# Reading a nanobody interface with TusB

The target is TusB, a small protein from Buchnera aphidicola. Its binding site here spans a helical surface, neighboring strands and several loop residues.

The target sequence is: MLHTLMKSPFKTDISFFINMLKISDDFLALQDGVLIALNNNVFLNKITFSEAKLYAIKEDVYARGIHKNVSRKFILINYSQFVKLTLKNKKQIIW

The binder, a nanobody (VHH), starts as: ELQLVESGGGLVQAGGSLTVSCAASGFTENILWMGWSRQAPGKERELVAAIILGRHIVYADTVKGRFTISRDNAKNTLYLQMNSLKPEDTAMYYCAALQGLGPRNPAPPERYWGQGTQVTVSG

Predicted structure:
């Protein structure tokens, strides 16, 4: 399953959705959702505990000036790879 | 429900040009990306080009500089202009979209495919 976050995790209640992440899932943050990938944020330990594959859009990270503070647990990908993830995953949810 | 219909495929000689079109109809709002994939016989479907969030354009490396994706929002039609065609470009070309209902709607996003249009490059 692909889980997608486009809104800031600090402005949206994502607690229910984090609990749904499984090791077999892909997680993708884009737009303001990339703030979840910041080091030392309250959600990081729970997201990484799921052992899901964690992605963030590189362009959105750079546009927000947070590149140097992104957790190494997140793989930065481009928009072409975003499209490929949405084609690969039959089941998807937007947080 | 979003519907996608391709047209404009055909037979063309190597070095030639062809434009394929994808008409979108039905509920056409909240499209996260819209684009083209292709599938050659015996190969997996591959992404060719897409427009993401109405502004980010991506191309496969194999088509960069030869293909141009564009969208006419008034007609809800996506175009793929293909120049300098090669026999390796021979494939069924599929229009594809991912449509979400937006952040206020909990319904899962859905993928939509057209029926495909055949492009054959001879020679």
């Amino acid at each position: 399953m692909l889980h997608t976050l486009m809104k800031s995790p600090f402005k949206t209640d994502i607690s229910f959705f984090i609990n749904m992440l499984k090791i077999s899932d892909d997680f993708l943050a884009l737009q303001d959702g990339v703030l979840i990938a910041l080091n030392n944020n309250v959600f990081l330990n729970k997201i990484t505990f799921s052992e899901a594959k964690l992605y963030a859009i590189k362009e959105d990270v750079y546009a927000r000036g947070i590149h140097k503070n992104v957790s190494r647990k997140f793989i930065l990908i481009n928009y072409s790879q975003f499209v490929k993830l949405t084609l690969k995953n039959k089941k998807q949810i937007i947080w | 429900e979003l519907q996608l219909v391709e047209s404009g495929g055909g037979l063309v000689q190597a070095g030639g040009s062809l434009t394929v079109s994808c008409a979108a109809s039905g509920f056409t709002e909240n499209i996260l990306w819209m684009g083209w994939s292709r599938q050659a016989p015996g190969k997996e479907r591959e992404l060719v080009a897409a427009i993401i969030l109405g502004r980010h354009i991506v191309y496969a490396d194999t088509v960069k500089g030869r293909f141009t994706i564009s969208r006419d929002n008034a007609k809800n039609t996506l175009y793929l202009q293909m120049n300098s065609l090669k026999p390796e470009d021979t494939a069924m070309y599929y229009c594809a979209a991912l449509q979400g209902l937006g952040p206020r709607n909990p319904a899962p996003p859905e993928r939509y495919w057209g029926q495909g249009t055949q492009v054959t490059v001879s020679g």

Numbering runs sequentially along each chain and follows no antibody scheme. CDR1, CDR2 and CDR3 are the nanobody's variable loops. Structures and outcomes alike are computed, not measured, with each effect resting on a score for the predicted interface. Every trial mutates the best design so far, called the template, and is compared with it.

## The variable loops and the helical face

What happens when the binder's CDR2 is mutated from leucine 53 to isoleucine?

The mutation is predicted to be very damaging. Leu53 rests against target Gln31 and Tyr79, whereas the mutant cannot be placed reliably on TusB. The two side chains are equal in size, so shape may matter here.

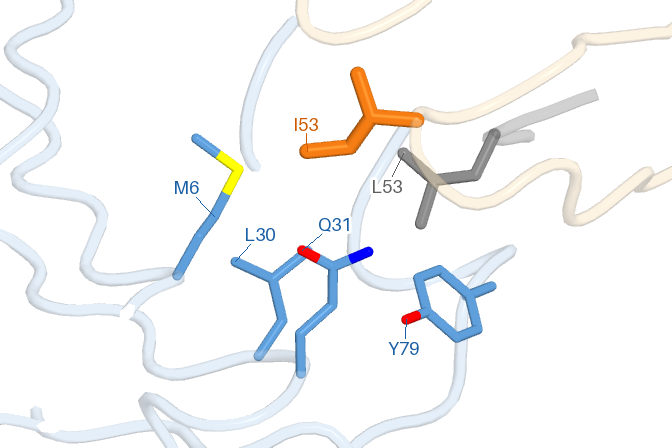
Leucine 53 to isoleucine is shown near target Met6, Leu30, Gln31 and Tyr79, with the old side chain gray, the new one orange and target residues blue. The close-ups each come from a single predicted structure, whose polar contacts are dashed; a bond that most other predictions lack is treated as absent in the text.

How does leucine 32 to phenylalanine, in CDR1, fare?

It is inferior by the score. Leu32 touches target Met6, and the larger ring reaches target Ile94 as well. The contacts do not explain the loss, but they show that touching more need not help.

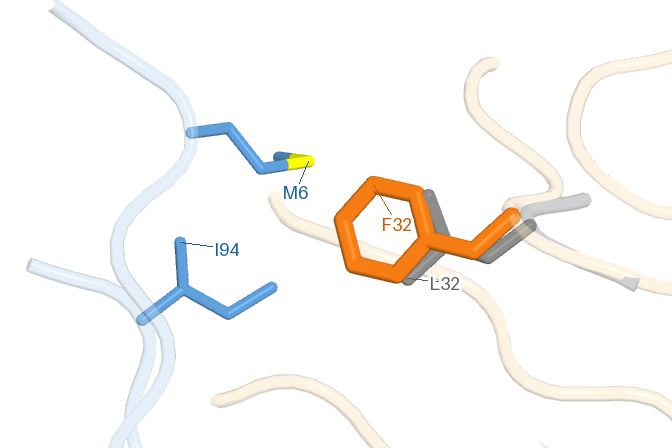
Leucine 32 to phenylalanine appears beside target Met6 and Ile94.

What follows from arginine 111 to glutamate, in CDR3?

The charge reversal is predicted to be harmless, and the template stays. Arg111 lies against target Leu87 and Lys90 and hydrogen-bonds to the Leu87 backbone. Glutamate keeps only the packing with Leu87, suggesting that arginine's other contacts bring little net benefit.

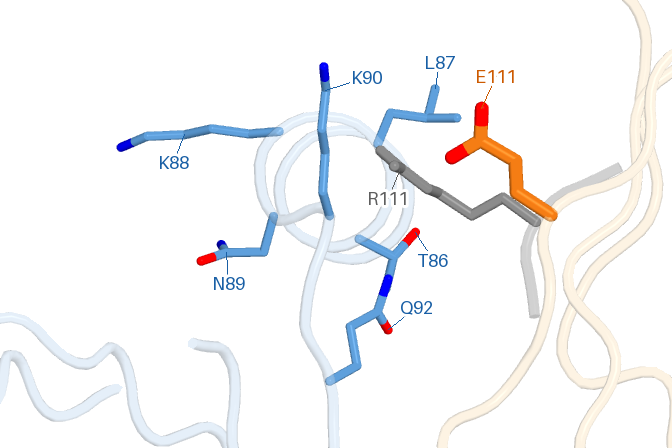
Arginine 111 to glutamate is drawn with target residues including Leu87 and Lys90.

What does isoleucine 52 to phenylalanine do in CDR2?

It brings a large predicted loss. Ile52 nestles among target Tyr79, Phe82 and Val83, while the mutant has no dependable modelled position. A rigid ring may be too bulky for this hydrophobic patch.

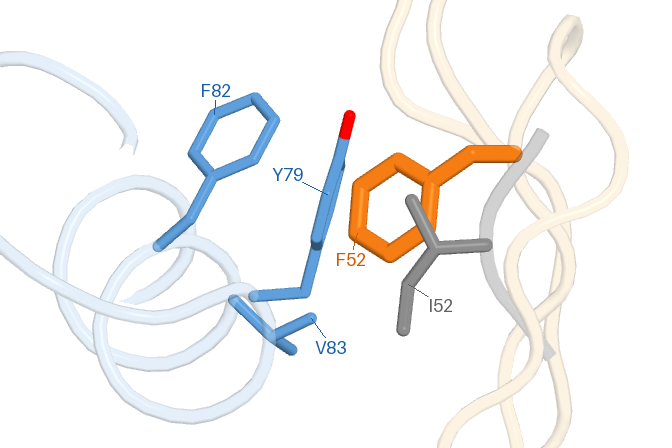
Isoleucine 52 to phenylalanine is shown with target Tyr79, Phe82 and Val83.

How does arginine 111 to valine compare with the template?

The modelled interface improves greatly, and this variant becomes the template. Like glutamate, valine retains only the packing against target Leu87. Since glutamate brings no gain, the likely advantage is having a compact, nonpolar side chain beside that leucine in place of either charge.

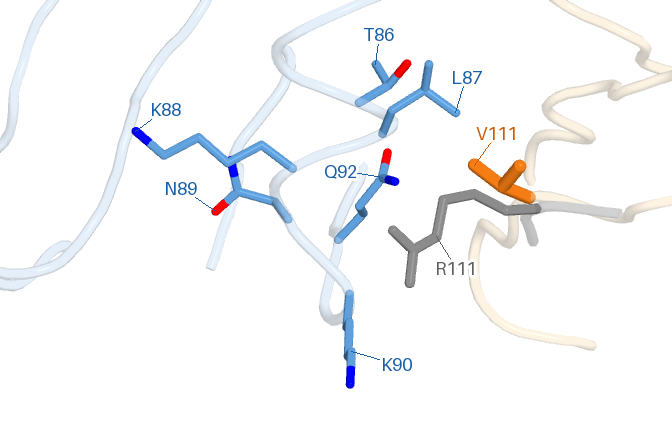
Arginine 111 to valine appears with target residues including Thr86, Leu87 and Lys90.

What is the effect of tryptophan 33 to leucine, in CDR1?

It is predicted to be very harmful. Trp33 covers target Phe82, Val83 and Leu87 and hydrogen-bonds to Thr86, while the mutant's placement is uncertain. Leucine is smaller and has no side-chain hydrogen-bond donor, so it probably cannot fill tryptophan's double role.

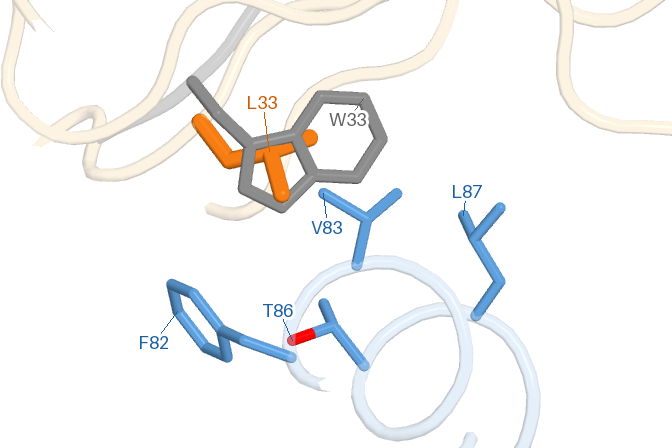
Tryptophan 33 to leucine is drawn against target Phe82, Val83, Thr86 and Leu87.

What comes of pairing isoleucine 52 to valine, in CDR2, with asparagine 105 to proline, in CDR3?

The pair is predicted to be advantageous, and both mutations enter the template. Val52 still meets target Tyr79 and Phe82 but no longer reaches Val83. Neither residue at binder position 105 makes a lasting target contact. Proline might stiffen the loop, though this trial cannot separate the two effects.

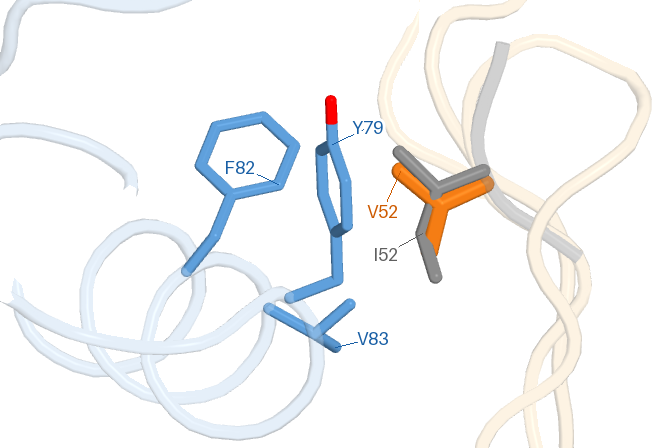
Isoleucine 52 to valine is shown among target Tyr79, Phe82 and Val83.

## CDR3 and the target's strands

Does glycine 100 to valine make a difference?

The score is essentially unchanged, so glycine stays. Either residue only grazes target Ile94, and binder Pro109 loses contact with target Ile93. The added side chain apparently finds little surface to bury.

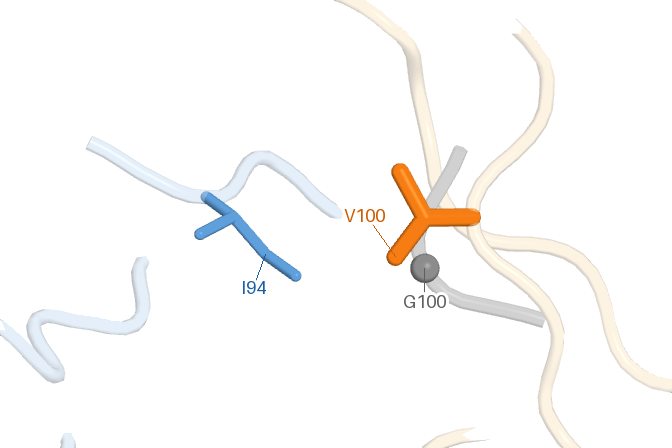
Glycine 100 to valine appears near target Ile94.

How does the design respond to proline 109 to methionine?

There is a predicted gain, and Met109 is carried forward. Proline lies against target Gln92, Ile93 and Ile94. Methionine trades the Ile93 contact for target Thr4 and forms a hydrogen bond between its backbone and that of Gln92. Unlike proline, it has a backbone NH to donate, which may help the loop pair with the strand.

Nearby, binder Ala107 gains a main-chain hydrogen bond with target Ile94, while binder Pro105 and Pro106 meet target Ile94 and Phe17, respectively. Binder Trp33 loses touch with target Phe82.

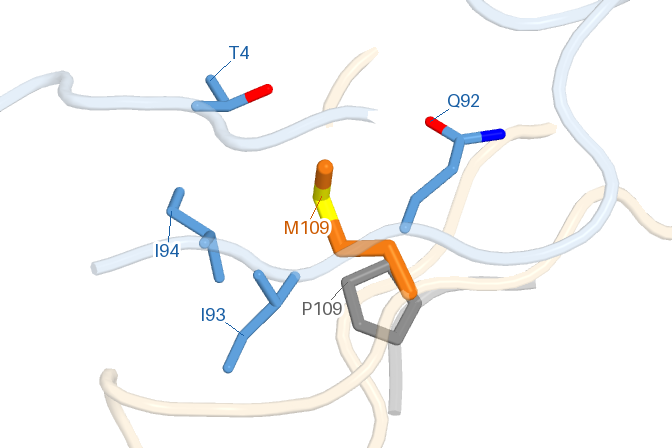
Proline 109 to methionine is drawn with target Thr4, Gln92, Ile93 and Ile94.

What does leucine 98 to asparagine change?

It is predicted to be tolerated, without displacing the template. Packing against target Thr86 gives way to a hydrogen bond with target Gln92. Binder Leu32 and Pro106 also pick up target Phe82 and Trp95, respectively, so gains and losses may balance.

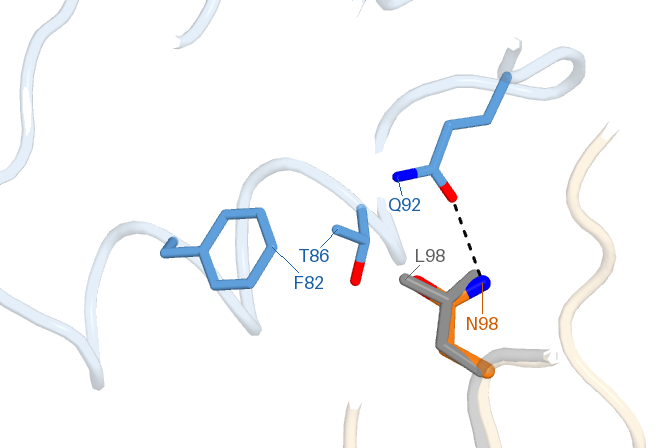
Leucine 98 to asparagine is shown beside target Phe82, Thr86 and Gln92.

## CDR2 around target Tyr79 and Gln31

What happens on reverting valine 52 to isoleucine?

The modelled interface holds level, and Val52 remains. Isoleucine adds target Val83 to its contacts with Tyr79 and Phe82, while binder Leu53 loses target Tyr79. This hints that Pro105 contributes to the earlier paired gain, although the template has since changed.

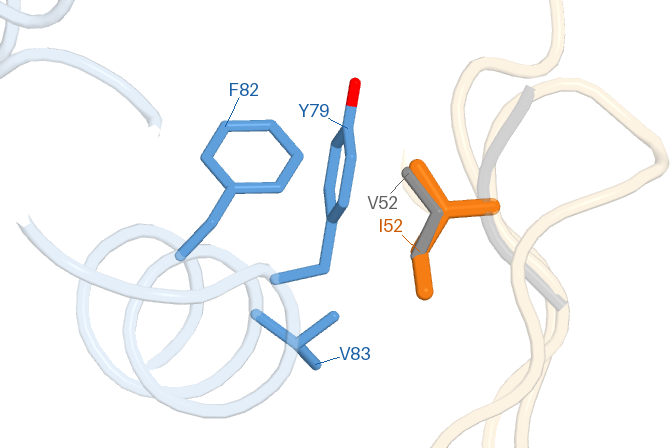
Valine 52 to isoleucine appears with target Tyr79, Phe82 and Val83.

How do leucine 53 to isoleucine and, in CDR3, methionine 109 to glutamine fare together?

The modelled interface deteriorates. Ile53 keeps target Gln31 and Tyr79 and adds Leu30. The more polar Gln109 preserves the backbone bond to target Gln92 but loses methionine's packing, and binder Pro105 and Ala107 both release target Ile94.

New contacts from binder Leu32 to target Met6 and Phe82, and from binder Leu47 to target Leu87, do not compensate. Looser pairing with the strand is a plausible cause, but Ile53 is also suspect given its earlier result alone.

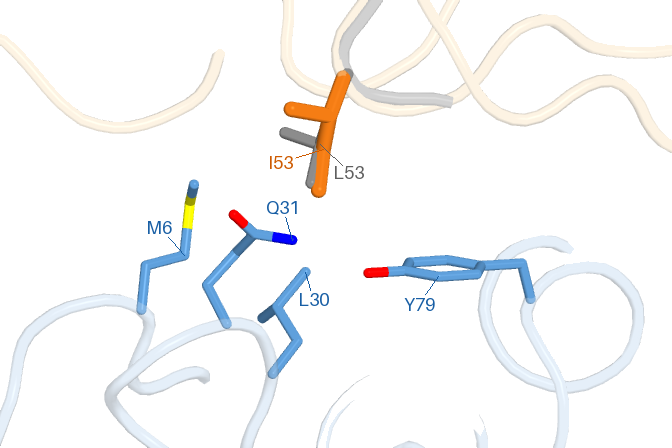
Leucine 53 to isoleucine is drawn among target Met6, Leu30, Gln31 and Tyr79.

What results from arginine 55 to tyrosine?

Neither gain nor loss is predicted, and the template stands. Both side chains hydrogen-bond to target Gln31, suggesting that positive charge is unnecessary here. Binder Pro106 also gains a contact with target Trp95.

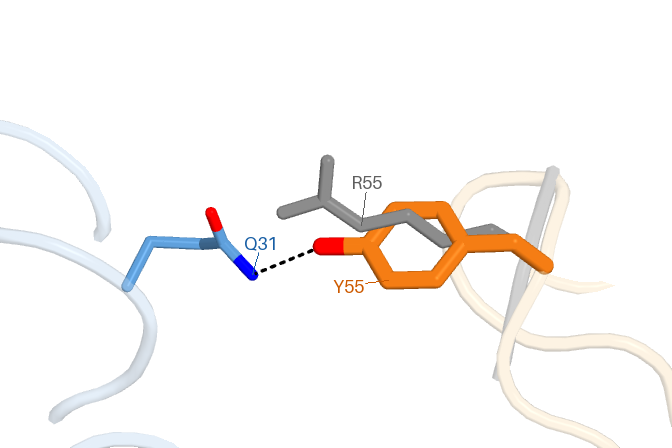
Arginine 55 to tyrosine is shown next to target Gln31.

Where does valine 52 to tryptophan leave the design?

It is far inferior by the score. Tryptophan keeps target Tyr79 and Phe82 and extends to Met6, Leu30 and Gln31, but binder Leu53 loses its hold on target Gln31 and Tyr79. The ring seems to crowd out its neighbor, consistent with the size limit suggested by phenylalanine.

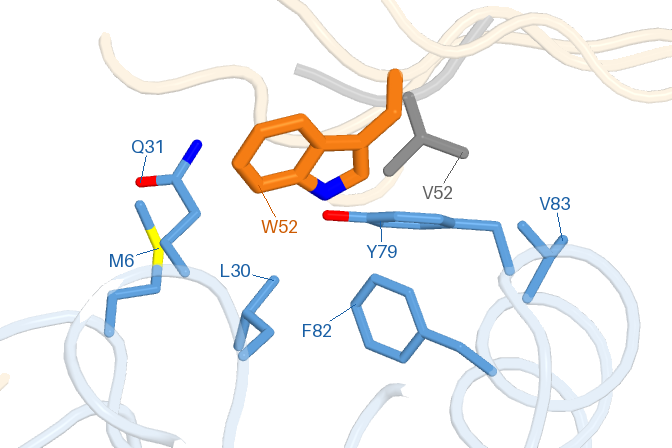
Valine 52 to tryptophan appears with target Met6, Leu30, Gln31, Tyr79, Phe82 and Val83.

What is the joint effect of leucine 53 to valine and histidine 56 to phenylalanine?

The pair is predicted to be harmless but is not retained. Val53 only brushes target Met6, Leu30, Gln31 and Tyr79, while Phe56 leans on Tyr79 as histidine does. Binder Leu32 gains target Met6 and Phe82. One mutation may offset the other. Valine branches next to the backbone just as isoleucine does, so branching alone cannot explain the losses with Ile53.

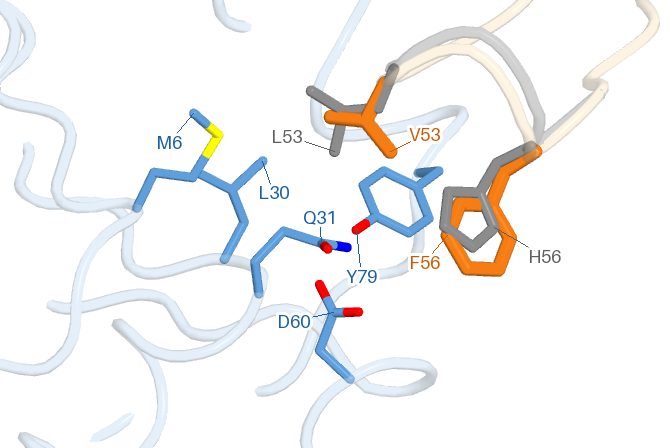
Leucine 53 to valine and histidine 56 to phenylalanine are drawn with target Met6, Leu30, Gln31, Asp60 and Tyr79.

What does valine 58 to alanine do?

It scores about the same, leaving the template unchanged. Valine touches target Tyr79 and Ser80, whereas alanine reaches only Ser80, and binder Leu53 also loses target Tyr79. The extra bulk at position 58 therefore seems dispensable.

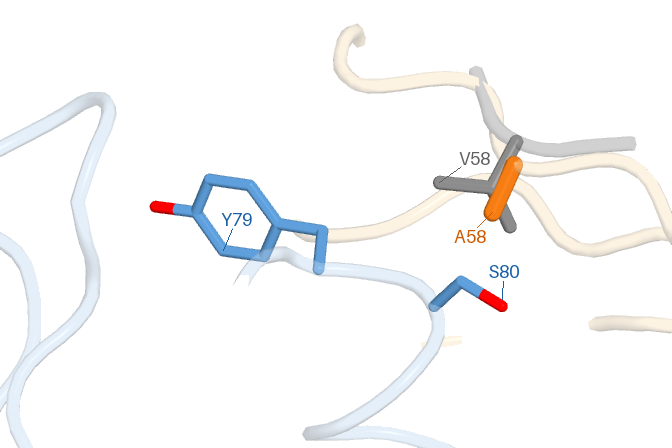
Valine 58 to alanine is shown beside target Tyr79 and Ser80.

## The whole interface

The best design combines isoleucine 52 to valine, asparagine 105 to proline, proline 109 to methionine and arginine 111 to valine. It is far superior to the start by the score, and its interface is predicted with confidence.

Its sequence is: ELQLVESGGGLVQAGGSLTVSCAASGFTENILWMGWSRQAPGKERELVAAIVLGRHIVYADTVKGRFTISRDNAKNTLYLQMNSLKPEDTAMYYCAALQGLGPRPPAPMEVYWGQGTQVTVSG

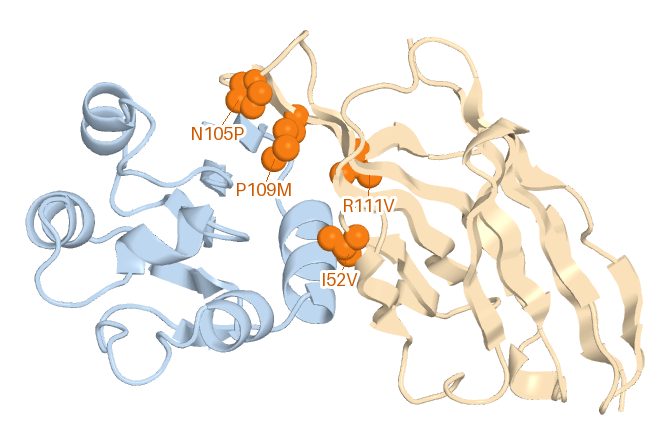
The final complex shows TusB in pale blue and the nanobody in pale orange, with side chains that differ from the start as orange spheres.

Against TusB's helical face, from Tyr79 to Leu87, the predictions favor well-fitted hydrophobic side chains. On the binder, that means tryptophan at 33 with its hydrogen bond, valine or isoleucine at 52, leucine as the safest choice at 53, and valine over a charged residue at 111. Framework Leu47 and Trp113 also touch this face but are untested.

Along the target's strands, the predictions favor a CDR3 with methionine at 109, proline retained at 105, and backbone hydrogen bonds to target Gln92 and Ile94. Binder positions 55, 58, 98 and 100 accept the alternatives tried, as does 56 within a pair. The predictions argue against aromatic bulk at 32 or 52, leucine at 33, isoleucine at 53 and, less certainly, glutamine at 109.